# Design review: a minibinder against Culex pipiens DnaJ homolog subfamily C member 13

The binder covered a surface of strands and adjoining loops on DnaJ homolog subfamily C member 13 from Culex pipiens. The patch was largely polar, with several basic side chains, some aspartates and a loop tryptophan.

Target sequence: MASATAASAASGARENVDLECFLVTKHSWKGKYKRIFSIGSTGVSTYNLDKFDLTNRWQYNEVVSVLPNKSGNTAYEFVLNLRKDKKVDTIKLSSEYRSEILTSLLKYYKEFSDKPKHITVRTGSA

Starting 66-residue binder: SEEMFMSIFEKFKSEVVEKYEKEKETITNDAMHDFIDNKVDSEPKLNAKEMKRMGEMLIEEYKKLQ

Structure prediction before any mutation:
């Protein structure tokens, strides 16, 4: 029975634990709305504020890049590029806590990613 | 062009159907709406009017599944 404990640590299936949460604004074709952006032990998540229902979840290996926008009219904006299978989604967020979000995301990505890759952080063109 | 628009619509419609059928026992309405919104927002070939039209059409298709 002792060997089963060591094997379970290597199995890869993990329950997510939200580690840091930030209020963000999601920018969409329908308009702007508030979400909770969570950085957790397996990846990142978003929840709506009404019932704290999960609206999105991505594993760390699905995060391709995080791009802060630096133009004056887009201050505090950042873009997540996310890949599942062969499909790429681009999610535009903004937050007064952008610096903290980016710092924590890189920290926990490095700590919890099973196959660490560099997350690209670049200034957006607008 | 309308041909480009309808091609994108058929692709996104199939993705909406697939996601709903796969996850319908657990997924919430808000999560399905976010999925649709993310697809529309992520398509660089659509201008603002096309994004609105596409989003409304995909929401209607989602309603038909329910």
């Amino acid at each position: 029975m002792a060997s089963a404990t060591a094997a379970s640590a290597a199995s890869g299936a993990r329950e997510n634990v939200d580690l840091e949460c930030f209020l963000v604004t999601k920018h969409s074709w329908k308009g702007k709305y508030k979400r909770i952006f969570s950085i957790g032990s397996t990846g990142v998540s978003t929840y709506n504020l009404d019932k704290f229902d999960l609206t999105n979840r991505w594993q760390y290996n699905e995060v391709v890049s995080v791009l802060p926008n630096k133009s004056g009219n887009t201050a505090y904006e950042f873009v997540l590029n996310l890949r599942k299978d062969k499909k790429v989604d681009t999610i535009k967020l903004s937050s007064e806590y952008r610096s903290e979000i980016l710092t924590s995301l890189l920290k926990y990505y490095k700590e919890f990613s099973d196959k660490p890759k560099h997350i690209t952080v670049r200034t957006g063109s607008a | 062009s309308e041909e480009m628009f309808m091609s994108i619509f058929e692709k996104f419609k199939s993705e909406v159907v697939e996601k709903y059928e796969k996850e319908k026992e657990t997924i919430t309405n808000d999560a399905m709406h976010d999925f649709i919104d993310n697809k529309v927002d992520s398509e660089p070939k659509l201008n603002a009017k096309e994004m609105k039209r596409m989003g409304e059409m995909l929401i209607e298709e989602y309603k038909k599944l329910q």

All structures and binding effects described here were computed, and none was tested experimentally.

At the start, the binder's second helix lay across the target's strands, its first helix reached target K87, and its third rested against target W29. Each round made replacements in the incumbent, the best design up to that point, and was judged against it.

## 1. S42E

S42E made predicted binding weaker. In the second helix, serine had rested against target D89 and hydrogen-bonded to the backbone of target T90. Glutamate lost both contacts and brought a negative charge near D89, which probably added repulsion. The starting design remained the incumbent.

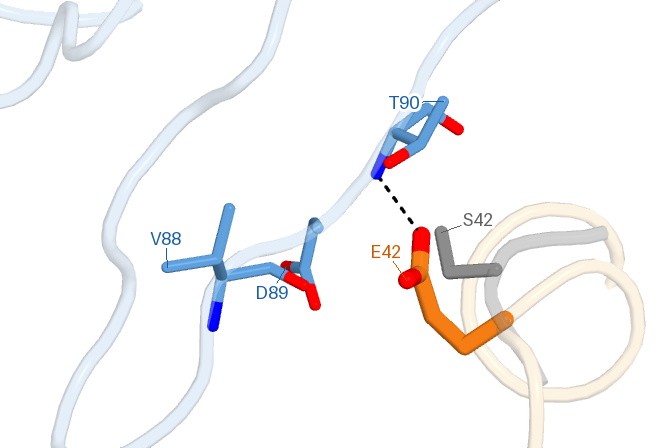
S42E beside target V88, D89 and T90, with the old side chain gray, the new one orange and target residues blue. In every panel, a dashed line is a polar contact in that particular model; the text follows the consensus of the predictions, so the two can differ.

## 2. K52I

In silico, the K52I variant's affinity declined sharply relative to the incumbent. This third-helix lysine had lain against target W29, and its long, flexible chain may have suited the ring better than branched isoleucine. The variant could not be placed reliably on the target, so its contacts were unknown.

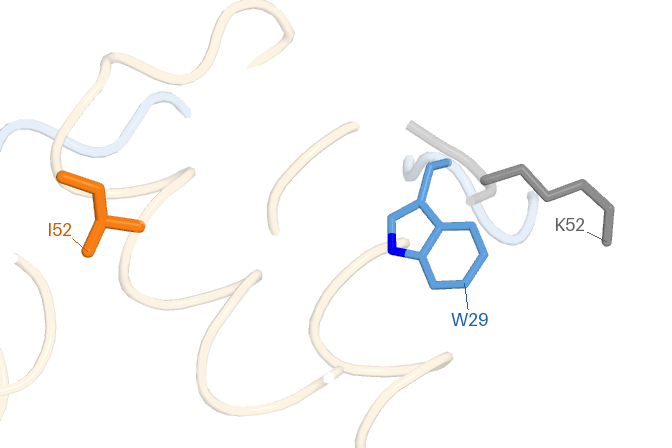
K52I overlaid on the incumbent's pose, with target W29.

## 3. N38H

With N38H present, the binder's hold on the target was predicted to loosen. The second-helix asparagine had hydrogen-bonded to target K26 and N56 and touched I91. Histidine kept the latter two contacts and reached target W58, but lost the bond to K26. Nearby, binder D37 gained a salt bridge to target K26, while binder D34 lost its bond to target N56. The gains apparently did not repay the disturbed hydrogen bonding.

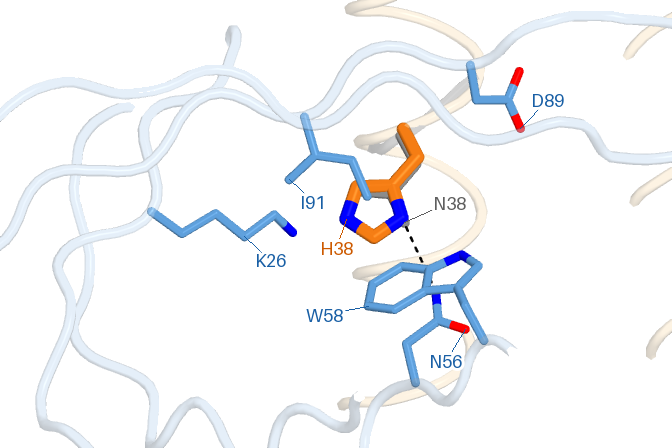
N38H among target K26, N56, W58 and I91.

## 4. D34W

Scoring D34W suggested far poorer binding to the target. From the second helix, aspartate had formed salt bridges with target K26 and R35 and hydrogen bonds with T55 and N56. No dependable complex emerged with tryptophan, whose large ring probably could not fit this polar site or satisfy its partners.

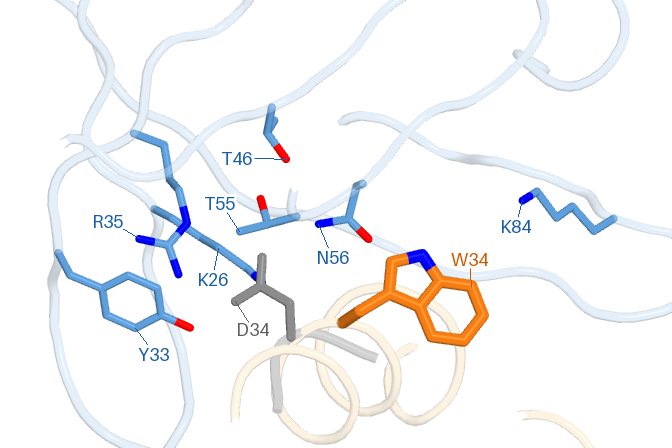
D34W overlaid on the incumbent's pose, with target K26, R35, T55 and N56.

## 5. D34N

What D34N did to predicted binding was leave it about as it was. Asparagine exchanged the salt bridges to target K26 and R35 for hydrogen bonds, and also bonded to target N56 and the T55 backbone. Together with the tryptophan result, this suggested that size and hydrogen bonding mattered more here than charge. The incumbent kept D34.

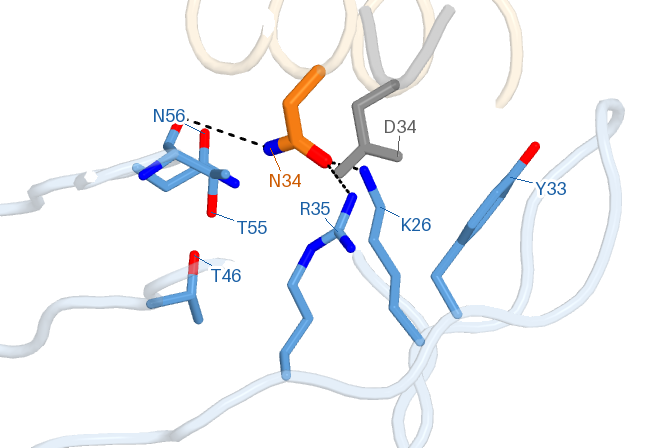
D34N among target K26, R35, T55 and N56.

## 6. D34K, D37L and N38M

In this binder, D34K, D37L and N38M together greatly reduced computed binding. The original second-helix residues had made polar contacts with target side chains including K26, K30, R35 and N56. The variant's placement was uncertain. Lysine may have been repelled by the basic patch, and the two hydrophobic side chains could not supply the same hydrogen bonds, but no single replacement could be blamed.

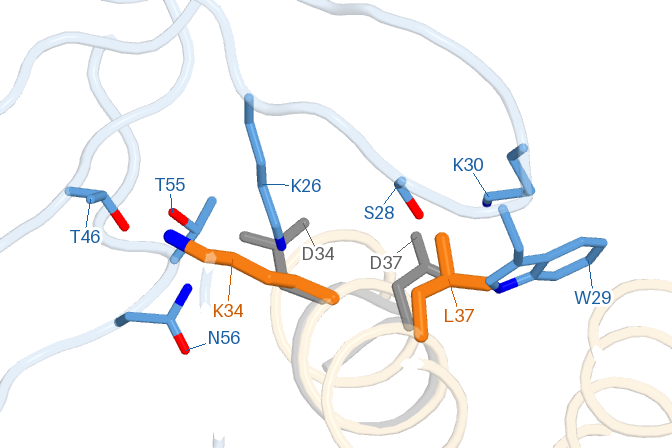
D37L and D34K overlaid on the incumbent's pose, with target K26, W29, K30 and N56.

## 7. D37G

D37G made predicted binding stronger. Aspartate had hydrogen-bonded to target W29 and Y33 and formed a salt bridge with K30, whereas glycine only grazed target S28 and W29. The lost contacts did not explain the gain. Possibly, removing the side chain eased the second helix's fit against the target loop, or avoided the cost of stripping water from a charge. D37G was carried forward in the new incumbent.

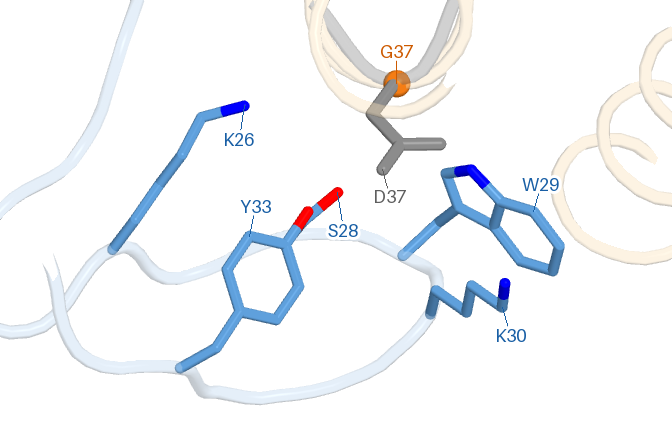
D37G beside target S28, W29, K30 and Y33.

## 8. A31G

In silico, the A31G variant's affinity fell far below the incumbent's. Alanine's methyl group had sat against target T55, and without it the model gave no trustworthy binding arrangement. Glycine may have cost both a snug contact and some stability early in the second helix.

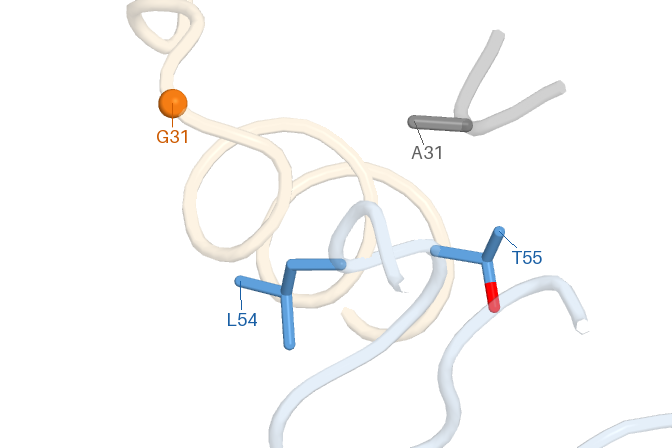
A31G overlaid on the incumbent's pose, with target L54 and T55.

## 9. D30E, G37L and E43P

With D30E, G37L and E43P in place, the binder's hold was expected to loosen greatly. Binder D30 had hydrogen-bonded to target N48, G37 had skimmed the target loop, and E43, in a binder loop, had lacked a consistent partner. The variant's contacts could not be established. A longer acid, added bulk at position 37 or proline's backbone constraint could each have contributed.

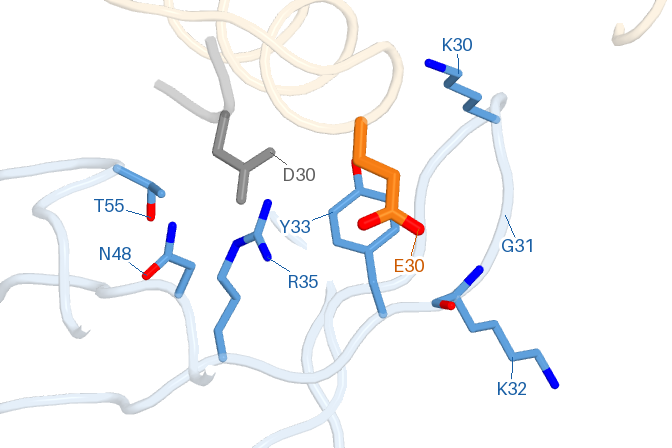
D30E overlaid on the incumbent's pose, with target Y33, R35 and N48.

## 10. A31M, D41L and K52R

Scoring A31M, D41L and K52R together suggested much poorer binding. Binder A31 had touched target T55, D41 had hydrogen-bonded to target S28 and the W29 backbone, and K52 had only brushed that tryptophan in this incumbent. No convincing complex was obtained. Crowding by methionine and leucine's inability to replace those bonds were plausible causes, though the round did not separate them.

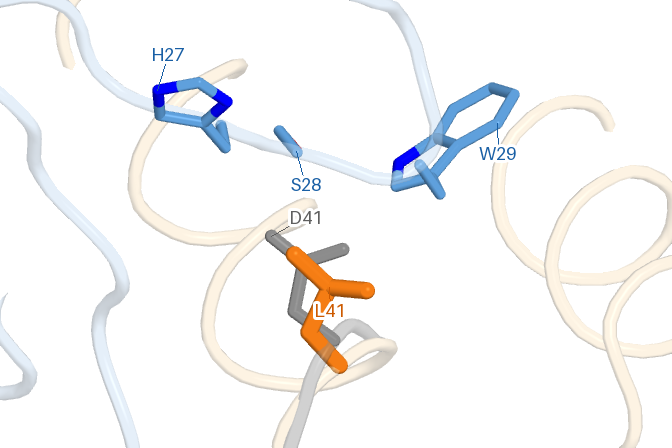
D41L overlaid on the incumbent's pose, with target H27, S28 and W29.

## 11. F9Y, K11E and M51K

What F9Y, K11E and M51K did to modelled binding was strengthen it. In the first helix, K11 had placed a positive charge near target K87, and glutamate turned that pairing into a salt bridge. Binder position 9 had no lasting target contact before or after, while M51K reduced third-helix packing on target W29 to a light touch. The charge reversal was the likeliest explanation, but it was not tested alone. All three replacements joined D37G in the incumbent.

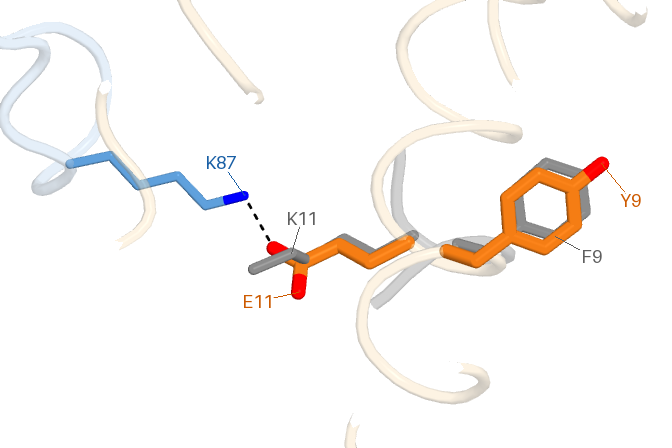
K11E and F9Y, shown with target K87.

## 12. V40L, G55E and E56Y

In this binder, V40L, G55E and E56Y reduced predicted binding severely. All three positions bordered target W29, with binder V40 and E56 resting on it and G55 just within reach. The variant had no well-defined position on the target. Enlarging all three residues may have closed the space that the tryptophan occupied.

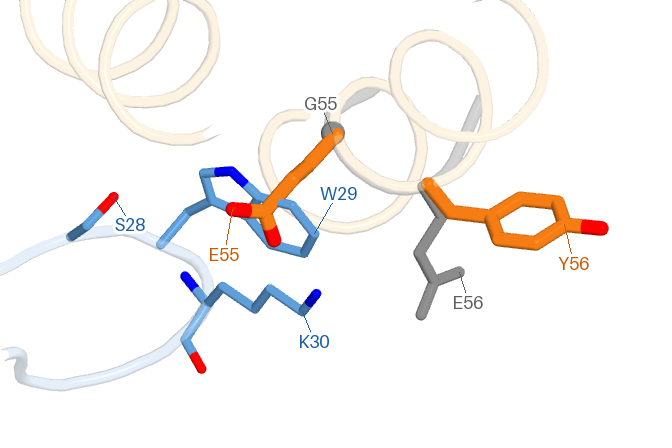
E56Y and G55E overlaid on the incumbent's pose, with target S28, W29 and K30.

## 13. D41A

D41A made computed binding far weaker. Late in the second helix, aspartate had held the target through hydrogen bonds to S28 and the W29 backbone. Alanine's side chain could form neither, and the modelled complex was unreliable. This single replacement suggested that D41 was an important anchor.

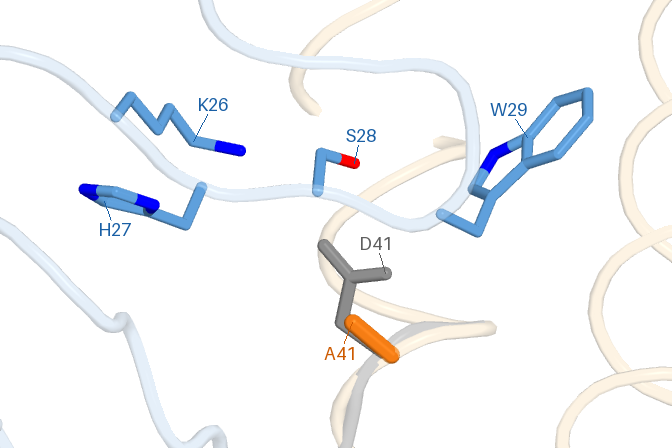
D41A overlaid on the incumbent's pose, with target S28 and W29.

## 14. E15S, H33L and D41E

In silico, the affinity of the variant carrying E15S, H33L and D41E declined steeply from the incumbent's. E15S removed a salt bridge to target K87, and H33L ended a marginal contact with target K30. D41E kept the bond to the target's W29 backbone but lost S28, perhaps because glutamate was too long. Elsewhere, binder D34 gained a salt bridge to target K26, while binder N38 and E56 lost contacts with target N56 and W29, respectively. The decline could not be assigned to one replacement.

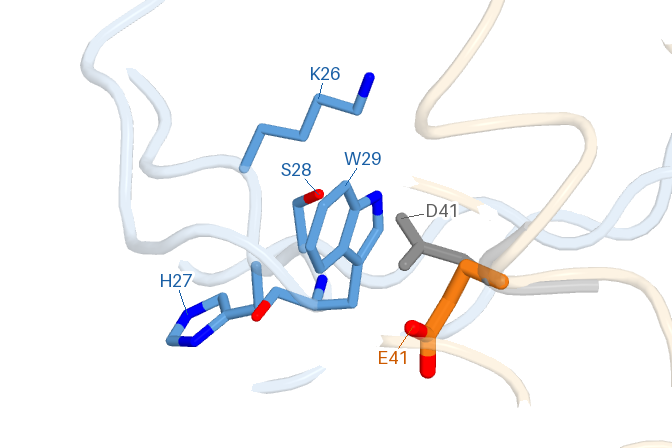
D41E beside target H27, S28 and W29.

## 15. G55N

Once G55N was present, the binder's hold was predicted to loosen drastically. This third-helix glycine had made only glancing contact with target W29, so its value probably lay in leaving room for the ring. Asparagine may have obstructed it, although the variant's placement was too uncertain to show a clash.

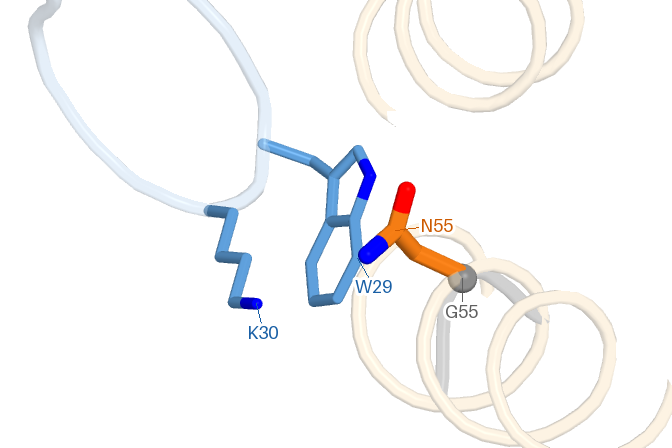
G55N overlaid on the incumbent's pose, with target W29 and K30.

## 16. G37I

Scoring G37I suggested far poorer binding to the target. Where glycine had hardly met the target loop, isoleucine packed against W29 and K30 and bonded to W29 through its own backbone. Other contacts appeared too, but binder N38 lost its hydrogen bond to target N56, and binder D41 lost its bond to target S28. The added bulk seemed to displace these polar anchors, consistent with glycine having also outperformed aspartate here.

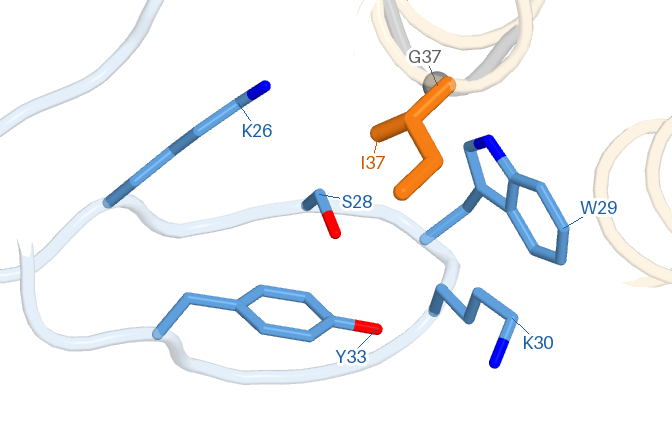
G37I beside target S28, W29 and K30.

## The resulting design and what the target wants

The best design came from round 11 and carried F9Y, K11E, D37G and M51K. Its predicted binding was far better than that of the starting design, and its interface was modelled with confidence.

Final binder: SEEMFMSIYEEFKSEVVEKYEKEKETITNDAMHDFIGNKVDSEPKLNAKEKKRMGEMLIEEYKKLQ

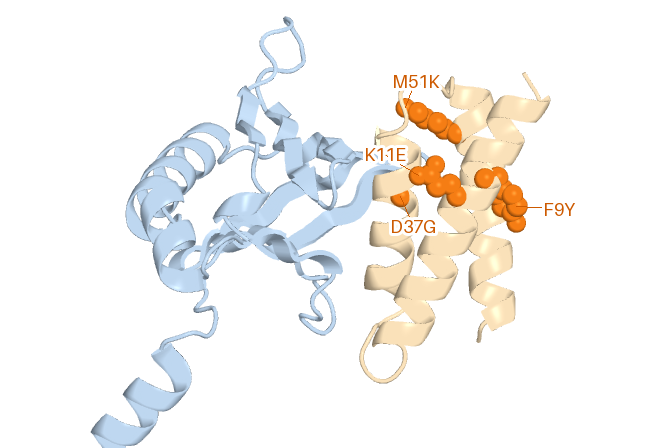
The whole final complex, with the target pale blue, the binder pale orange and side chains that differ from the start as orange spheres.

The predictions favored short polar side chains along the binder's second helix. Position 34 accepted aspartate or asparagine against target K26, R35, T55 and N56. Binder N38 linked target K26 and N56, while binder D41 held target S28 and the W29 backbone. Small residues suited the flanks, with binder A31 against target T55 and binder S42 against target D89 and T90.

Around target W29, the models favored clearance from glycines at binder positions 37 and 55, with packing from binder V40, K52 and E56. Glutamates at binder positions 11 and 15 complemented target K87, although the evidence for both came from combined replacements. The predictions argued against bulk at binder positions 34, 37 and 55, trimming A31 or D41, replacing K52 with isoleucine, and placing an acid beside target D89.